Engineer: This site on a DUF4398 domain-containing protein from Gammaproteobacteria is a helical surface of alanines, threonines and leucines, interspersed with charged residues. How does a minibinder cover such low greasy patches while accommodating the charges?

The target sequence: MKISNHHDPLRIMTRVGLGGIAGMALFMTGCASMPPPTEQIAVSKATVTRAASVGGNEYAPVELKSATEKMNAAEQAMADEDYVKAQRLAEQAQADATLAETKAALAKAQLAVRNAEESNRVLRQELDRTAP

The starting binder: MSERERDLLRRIVRAAKAGDREEARRLRAELDEARAEHSDTPEGRRNYEVDMEFLDKVIANPQIADELSDMSDEMLVRVLEARRREEAASQ

Predicted structure:
Amino acid sequence: MKISNHHDPLRIMTRVGLGGIAGMALFMTGCASMPPPTEQIAVSKATVTRAASVGGNEYAPVELKSATEKMNAAEQAMADEDYVKAQRLAEQAQADATLAETKAALAKAQLAVRNAEESNRVLRQELDRTAP
Amino acid sequence: MSERERDLLRRIVRAAKAGDREEARRLRAELDEARAEHSDTPEGRRNYEVDMEFLDKVIANPQIADELSDMSDEMLVRVLEARRREEAASQ
């Protein structure tokens, strides 16, 4: 019962394997001519840049560092013409950069709210002191 | 922001925290529709778009949703307002 699975590779090549191998051959030809993932690279670079510009180095340094390292690796994979790897690393860099950007934006927004509340408290104390 | 919009926002954050992205996106679509039912100025529409882009990132990142879920409704609204100002100022 468990044994019949060990013969699947040969039967797959003989019956389903021709379809699969023919499909792999067609995909291998397509893969050999796969275009560079320039759109994914551009989006990922923009996301890393935005994460840095909104304060990612200050508020999300671990995530921004990870995104930058993956972005660099994606660009190296582009130079190596390994476009599957380049796309995968660029997608991972974008995910890390999005997290870094979001953490930084949230931290800045929370700080801005806290500063505004502190200013209102000081103003209220000053008005209370000057009121008869 | 209307009570319906506040309720939808809170429910989006809860669904995102739970990792239920499909429900969070469904609720986001309801919030989008609720905002379309009200007249918006061009400035109001820009602010709304900033909020929706942020919510998309929250839905994608449950740890951010978890942090937002700990905020009071008043704090959450103020944080969104502060974010709109930061986005406008840094662009």

Analyst: At the start, the binder's third, fourth and fifth helices and their connecting loops lie along the target from Thr98 to Glu117, with a further salt bridge to target Arg50. Nothing here has been measured: all structures and effects on binding come from a model.

Engineer: What happens if the binder takes Lys57 to Asp, Gln63 to Glu, Glu87 to Arg and Ser90 to Asn?

Analyst: That variant underperforms badly in silico, with no reliable pose. Lys57 pairs with target Glu101 and Glu87 with target Arg50, so both reversals could turn attraction into repulsion, though their effects cannot be separated. Gln63 and Ser90 have little or no contact to lose.

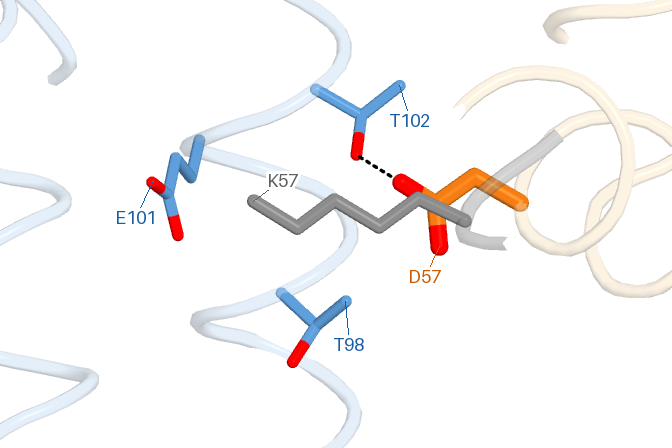
Lys57 to Asp near target Thr98, Glu101 and Thr102, with the old side chain gray, the new one orange and the target blue. These views use one predicted model apiece and draw its polar contacts as dashes; the text follows the consensus of the predictions, so the two can differ.

Engineer: And Lys57 to Leu alone?

Analyst: It is a large predicted loss, and the binder has no convincing placement. Lysine rests against target Thr98 while its amine reaches Glu101. Leucine is shorter, branched and uncharged, so it probably cannot fill both roles.

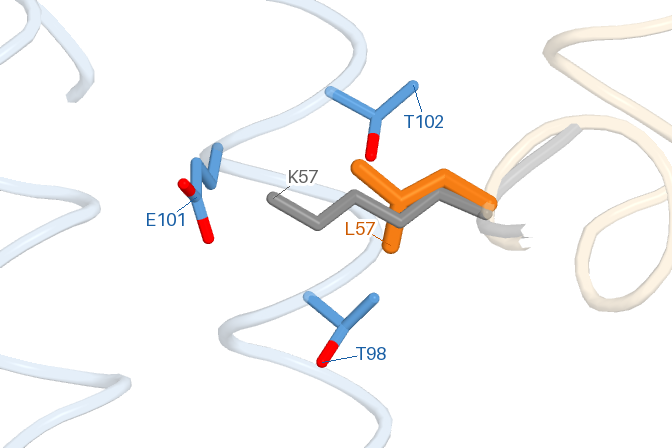
Lys57 to Leu, overlaid on the earlier pose beside target Thr98, Glu101 and Thr102.

Engineer: What about Asn61 to Phe, in the loop after the third helix?

Analyst: It comes out ahead in the prediction and becomes the parent sequence. Asparagine touches only target Leu99, whereas the ring also covers Thr98, plausibly burying more nonpolar surface. Binder Lys57 also picks up target Thr102, and binder Met75 reaches Gln110.

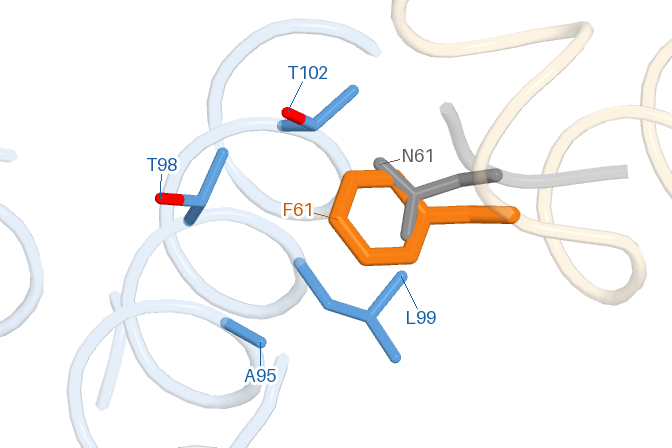
Asn61 to Phe beside target Ala95, Thr98, Leu99 and Thr102.

Engineer: How does the binder fare with Gln63 to Lys, Leu68 to Asn, Met71 to Gln and Val79 to Glu?

Analyst: It scores far below the parent sequence and yields no trustworthy complex. Leu68 sits on target Leu106, and Met71 and Val79 on Gln110, so polar replacements may undo that packing. Lys63 would also bring a positive charge near target Lys103. Any of these could be responsible.

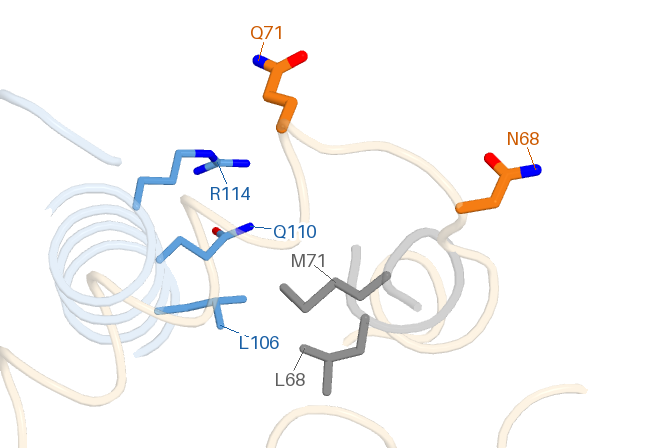
Leu68 to Asn and Met71 to Gln, superimposed on the earlier pose near target Leu106, Gln110 and Arg114.

Engineer: Suppose we combine Lys57 to Glu, Phe61 to Leu, Ile64 to Arg and Met75 to Leu?

Analyst: The calculation strongly disfavors the combination and cannot place it with confidence. Ile64, in the fourth helix, nestles among target Leu99, Thr102 and Lys103, a likely poor home for arginine. But the variant also reverses the charge at 57, removes the ring at 61 and reshapes the contact with target Val113, so the cause is unresolved.

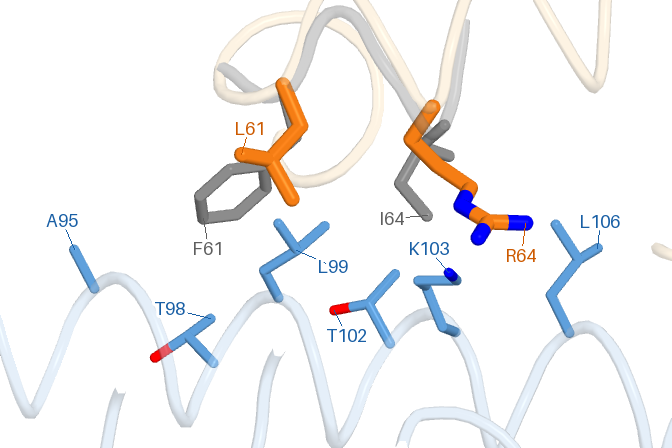
Ile64 to Arg and Phe61 to Leu, set on the earlier pose near target Thr98, Leu99, Thr102 and Lys103.

Engineer: And Gln63 to Arg, Ile64 to Phe, Met71 to Thr and Arg78 to Met?

Analyst: Together they bring a large predicted loss, leaving the pose uncertain. Met78 cannot keep arginine's salt bridge to target Glu117, Arg63 may repel target Lys103, Phe64 may crowd its site, and Thr71 may fall short of Gln110. These remain untested individually.

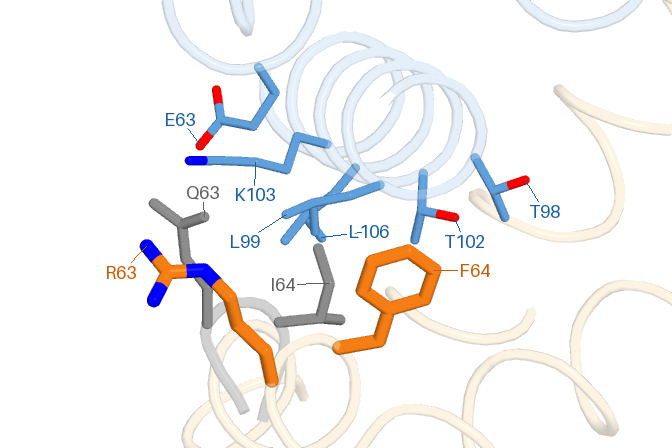
Ile64 to Phe and Gln63 to Arg near target Leu99, Thr102, Lys103 and Leu106.

Engineer: What does Met71 to Asp do by itself?

Analyst: It falls far behind in the prediction, without a dependable binding mode. Methionine extends from the loop between the fourth and fifth helices to lie against target Gln110. Although glutamine is polar, this contact seems to need a long nonpolar side chain, and a short carboxylate would be costly to shield from water.

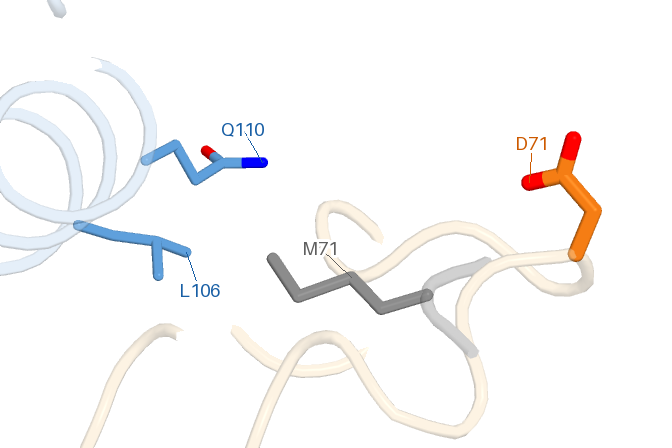
Met71 to Asp, overlaid on the earlier pose by target Leu106 and Gln110.

Engineer: How about Arg78 to Lys, in the fifth helix?

Analyst: Lysine outperforms arginine in silico here and joins the parent sequence. Both lean on target Val113 and form a salt bridge with Glu117, while binder Met75 loses its touch on Gln110. The contacts do not explain the gain.

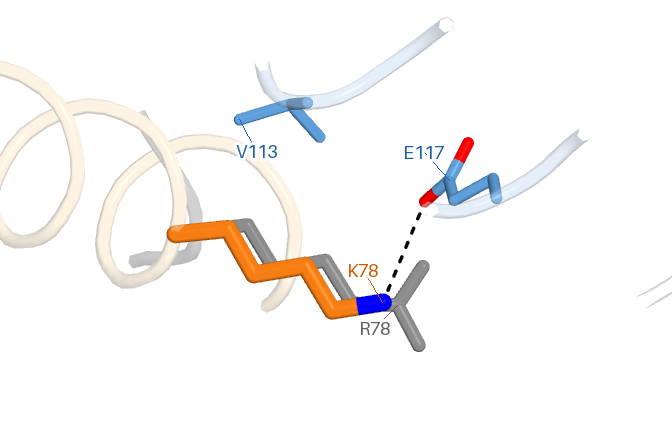
Arg78 to Lys beside target Val113 and Glu117.

Engineer: What about the binder's Ser2 to Asp?

Analyst: The prediction is essentially unchanged, so serine stays. Neither residue makes lasting contact with the target from this spot near the amino terminus.

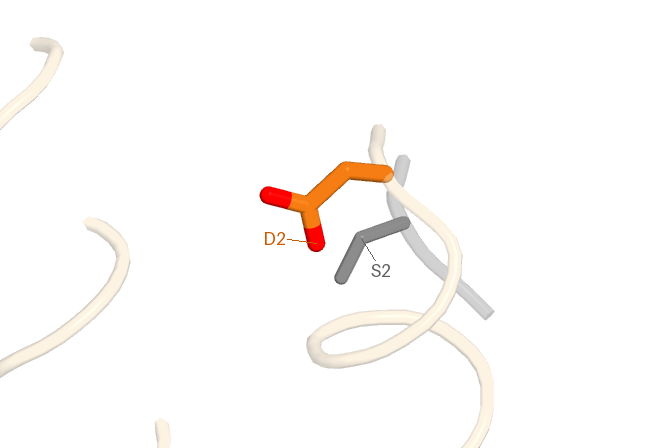
Ser2 to Asp, with no target residue near enough to draw.

Engineer: What comes of Gln63 to Glu, Val79 to Ile, Arg83 to Leu and Glu86 to Gln?

Analyst: This set is favored by the calculation, and all four substitutions enter the parent sequence. Ile79 keeps valine's contact with target Gln110 and adds Leu106 and Ala109. Leu83 settles onto target Ala105 and Ala109, which arginine only grazes. Gln86 gives up a salt bridge with target Lys108 but still lies against it, and hydrogen bonds to the backbone of Ala105.

Binder Glu63 pairs with target Lys103, despite sitting near the target's own Glu63, and binder Glu67 gains a hydrogen bond to Gln110. Better coverage of the alanines is a plausible reason for the gain, but no single substitution can claim it.

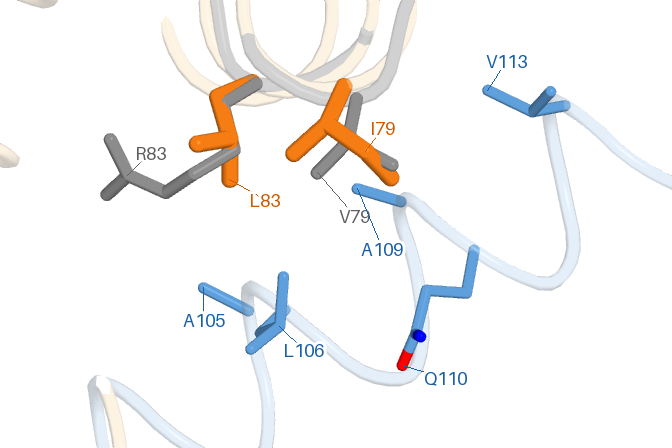
Val79 to Ile and Arg83 to Leu against target Ala105, Leu106, Ala109 and Gln110.

Engineer: And Lys57 to Met, Phe61 to Tyr, Met75 to Tyr and Leu83 to Phe?

Analyst: That variant scores well below the parent sequence, a large drop. Met57 loses target Thr98, Tyr61 loses Ala95 and Phe83 loses Ala109, while Tyr75 stays on Val113. Binder Gln86 gains Ala109, but Phe54 leaves target Thr102, Ile79 leaves Leu106, and Glu67 drops its hydrogen bond. The added bulk may prevent close seating on this shallow surface, although the missing charge at 57 could also matter.

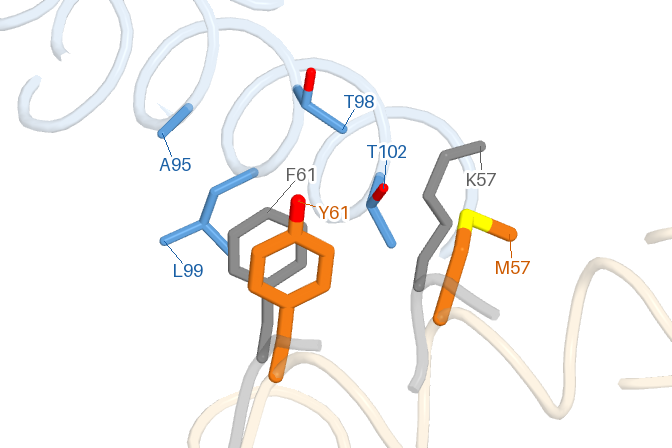
Phe61 to Tyr and Lys57 to Met near target Ala95, Thr98, Leu99 and Thr102.

Engineer: What about just Phe61 to Met?

Analyst: Methionine underperforms in silico. It keeps target Thr98 and Leu99 and adds Thr102, but gives up Ala95, which the ring reaches in the current parent sequence. Binder Lys57 also slips off Thr98. A broad, rigid ring seems to cover this patch better than a flexible chain.

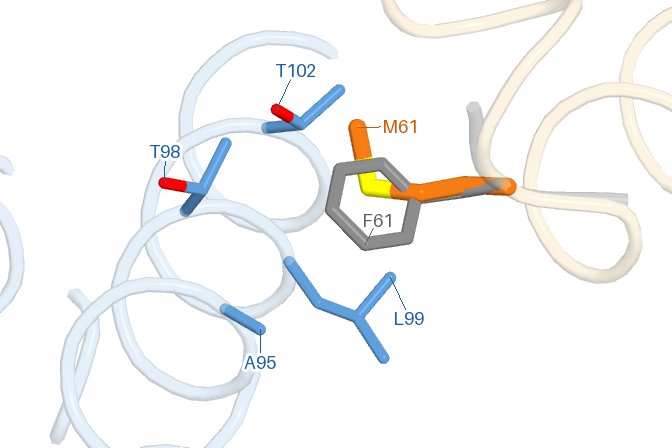
Phe61 to Met beside target Ala95, Thr98, Leu99 and Thr102.

Engineer: How does Ala82 to Val turn out?

Analyst: It comes out behind in the prediction. Valine adds target Ala112 to the existing contact with Ala109, but binder Gln86 loses its backbone hydrogen bond to Ala105 and its contact with Lys108. The branched side chain probably props the helices apart, so the new contact has a cost one turn away.

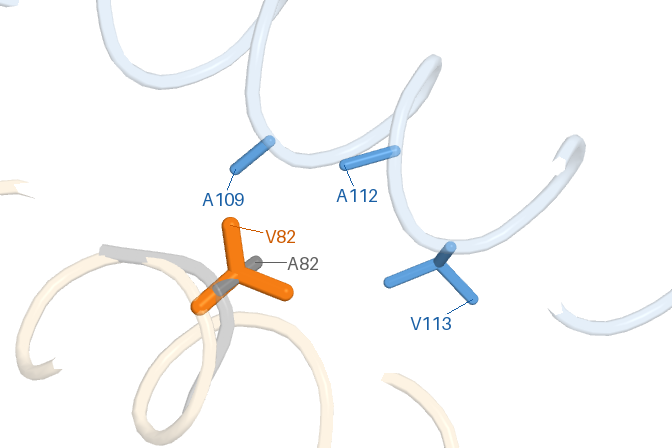
Ala82 to Val facing target Ala109, Ala112 and Val113.

Engineer: What if the binder's Glu63 goes back to Gln?

Analyst: The two are level in the prediction, and glutamate stays. Glutamine only brushes the target, shedding both the salt bridge to Lys103 and the like-charge encounter with target Glu63. Those effects may cancel, and the earlier gain probably rests on the other substitutions in that set.

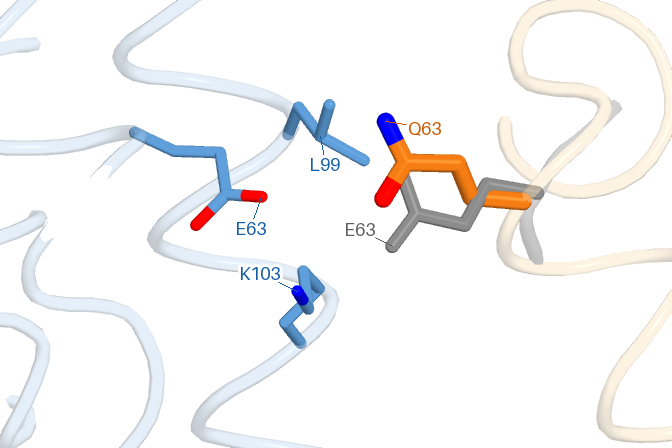
Binder Glu63 to Gln near target Glu63, Leu99 and Lys103.

Engineer: And Glu67 to Asp, in the fourth helix?

Analyst: It scores about the same, and the parent sequence is kept. The shorter acid loses the hydrogen bond to target Gln110 and hardly reaches Leu106. Those contacts apparently add little, perhaps because water competes for the hydrogen bond.

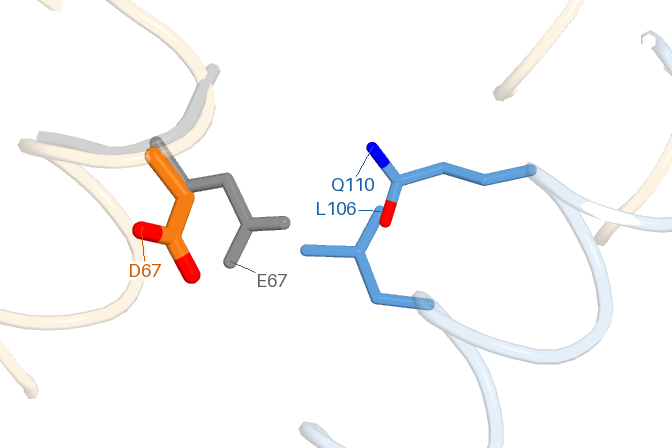
Glu67 to Asp beside target Leu106 and Gln110.

Engineer: What does Lys78 to Arg do in this background?

Analyst: The calculation shows no clear preference, so lysine remains. Either residue holds target Val113 and Glu117. Lysine's earlier advantage therefore looks dependent on context, and is no general rule.

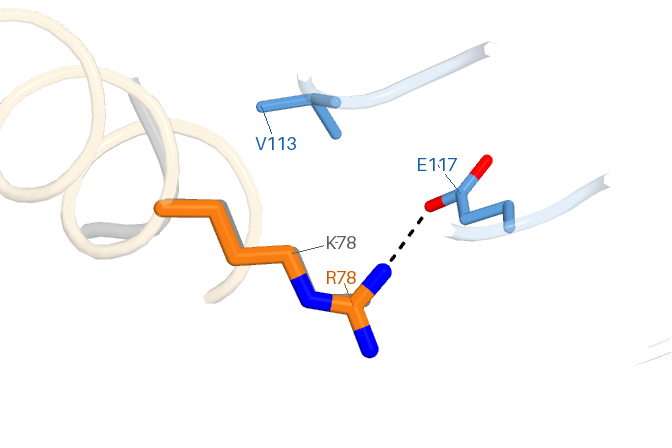
Lys78 to Arg beside target Val113 and Glu117.

Engineer: What about Glu67 to Asp, Met71 to Gly, Lys78 to Glu and Leu83 to Glu?

Analyst: The predicted loss is large, and no credible pose emerges. Asp67 is tolerated alone, which points toward the others. Gly71 removes the side chain lying on target Gln110, Glu78 would face target Glu117, and Glu83 would put a charge on Ala105 and Ala109. Their shares are unknown.

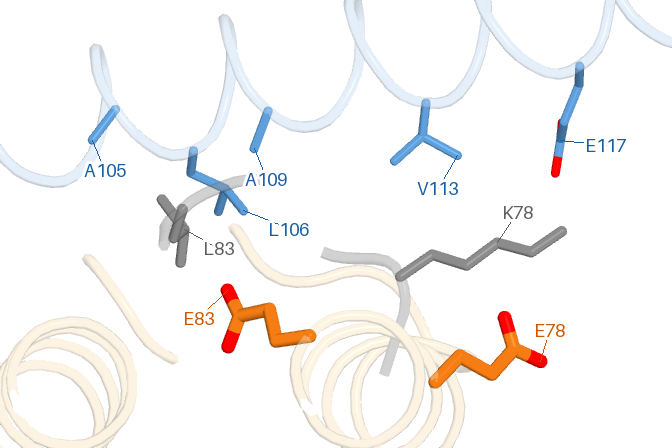
Lys78 to Glu and Leu83 to Glu, superimposed on the earlier pose near target Ala105, Ala109, Val113 and Glu117.

Engineer: Which design is best overall?

Analyst: It is the one carrying Asn61 to Phe, Gln63 to Glu, Arg78 to Lys, Val79 to Ile, Arg83 to Leu and Glu86 to Gln. It scores far above the start in silico, with a confidently modelled interface.

Its sequence: MSERERDLLRRIVRAAKAGDREEARRLRAELDEARAEHSDTPEGRRNYEVDMEFLDKVIAFPEIADELSDMSDEMLVKILEALRRQEAASQ

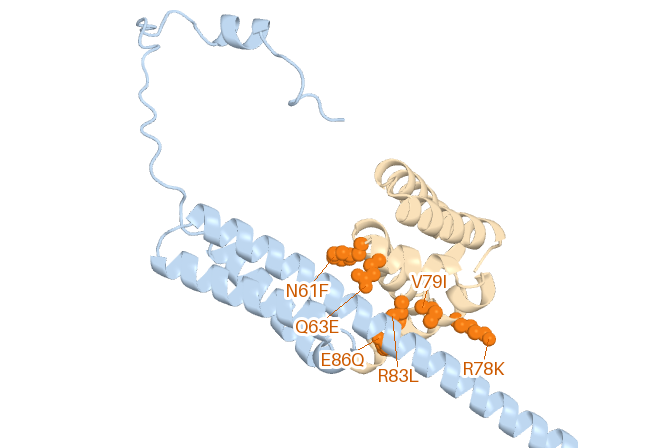
The final complex, with the target pale blue, the binder pale orange and side chains that differ from the start as orange spheres.

Engineer: So what does this target want from a binder?

Analyst: The predictions favor close nonpolar coverage along its helix. That means phenylalanine at binder position 61 over target Ala95, Thr98 and Leu99, methionine at 71 against Gln110, and a small alanine at 82 opposite Ala109. With evidence only from combined substitutions, they favor aliphatic residues at 64, 68, 79 and 83 around target Leu99, Ala105, Leu106 and Ala109, methionine at 75 on Val113, and glutamine at 86.

At the ends of the site, they favor lysine at binder position 57 beside target Thr98 and Thr102, and either lysine or arginine at 78 opposite Glu117. Positions 63 and 67 tolerate conservative changes. The things to avoid are replacing Lys57, putting charged or polar groups on the nonpolar contacts, placing an acid opposite target Glu117, and adding bulk where the helices already meet closely.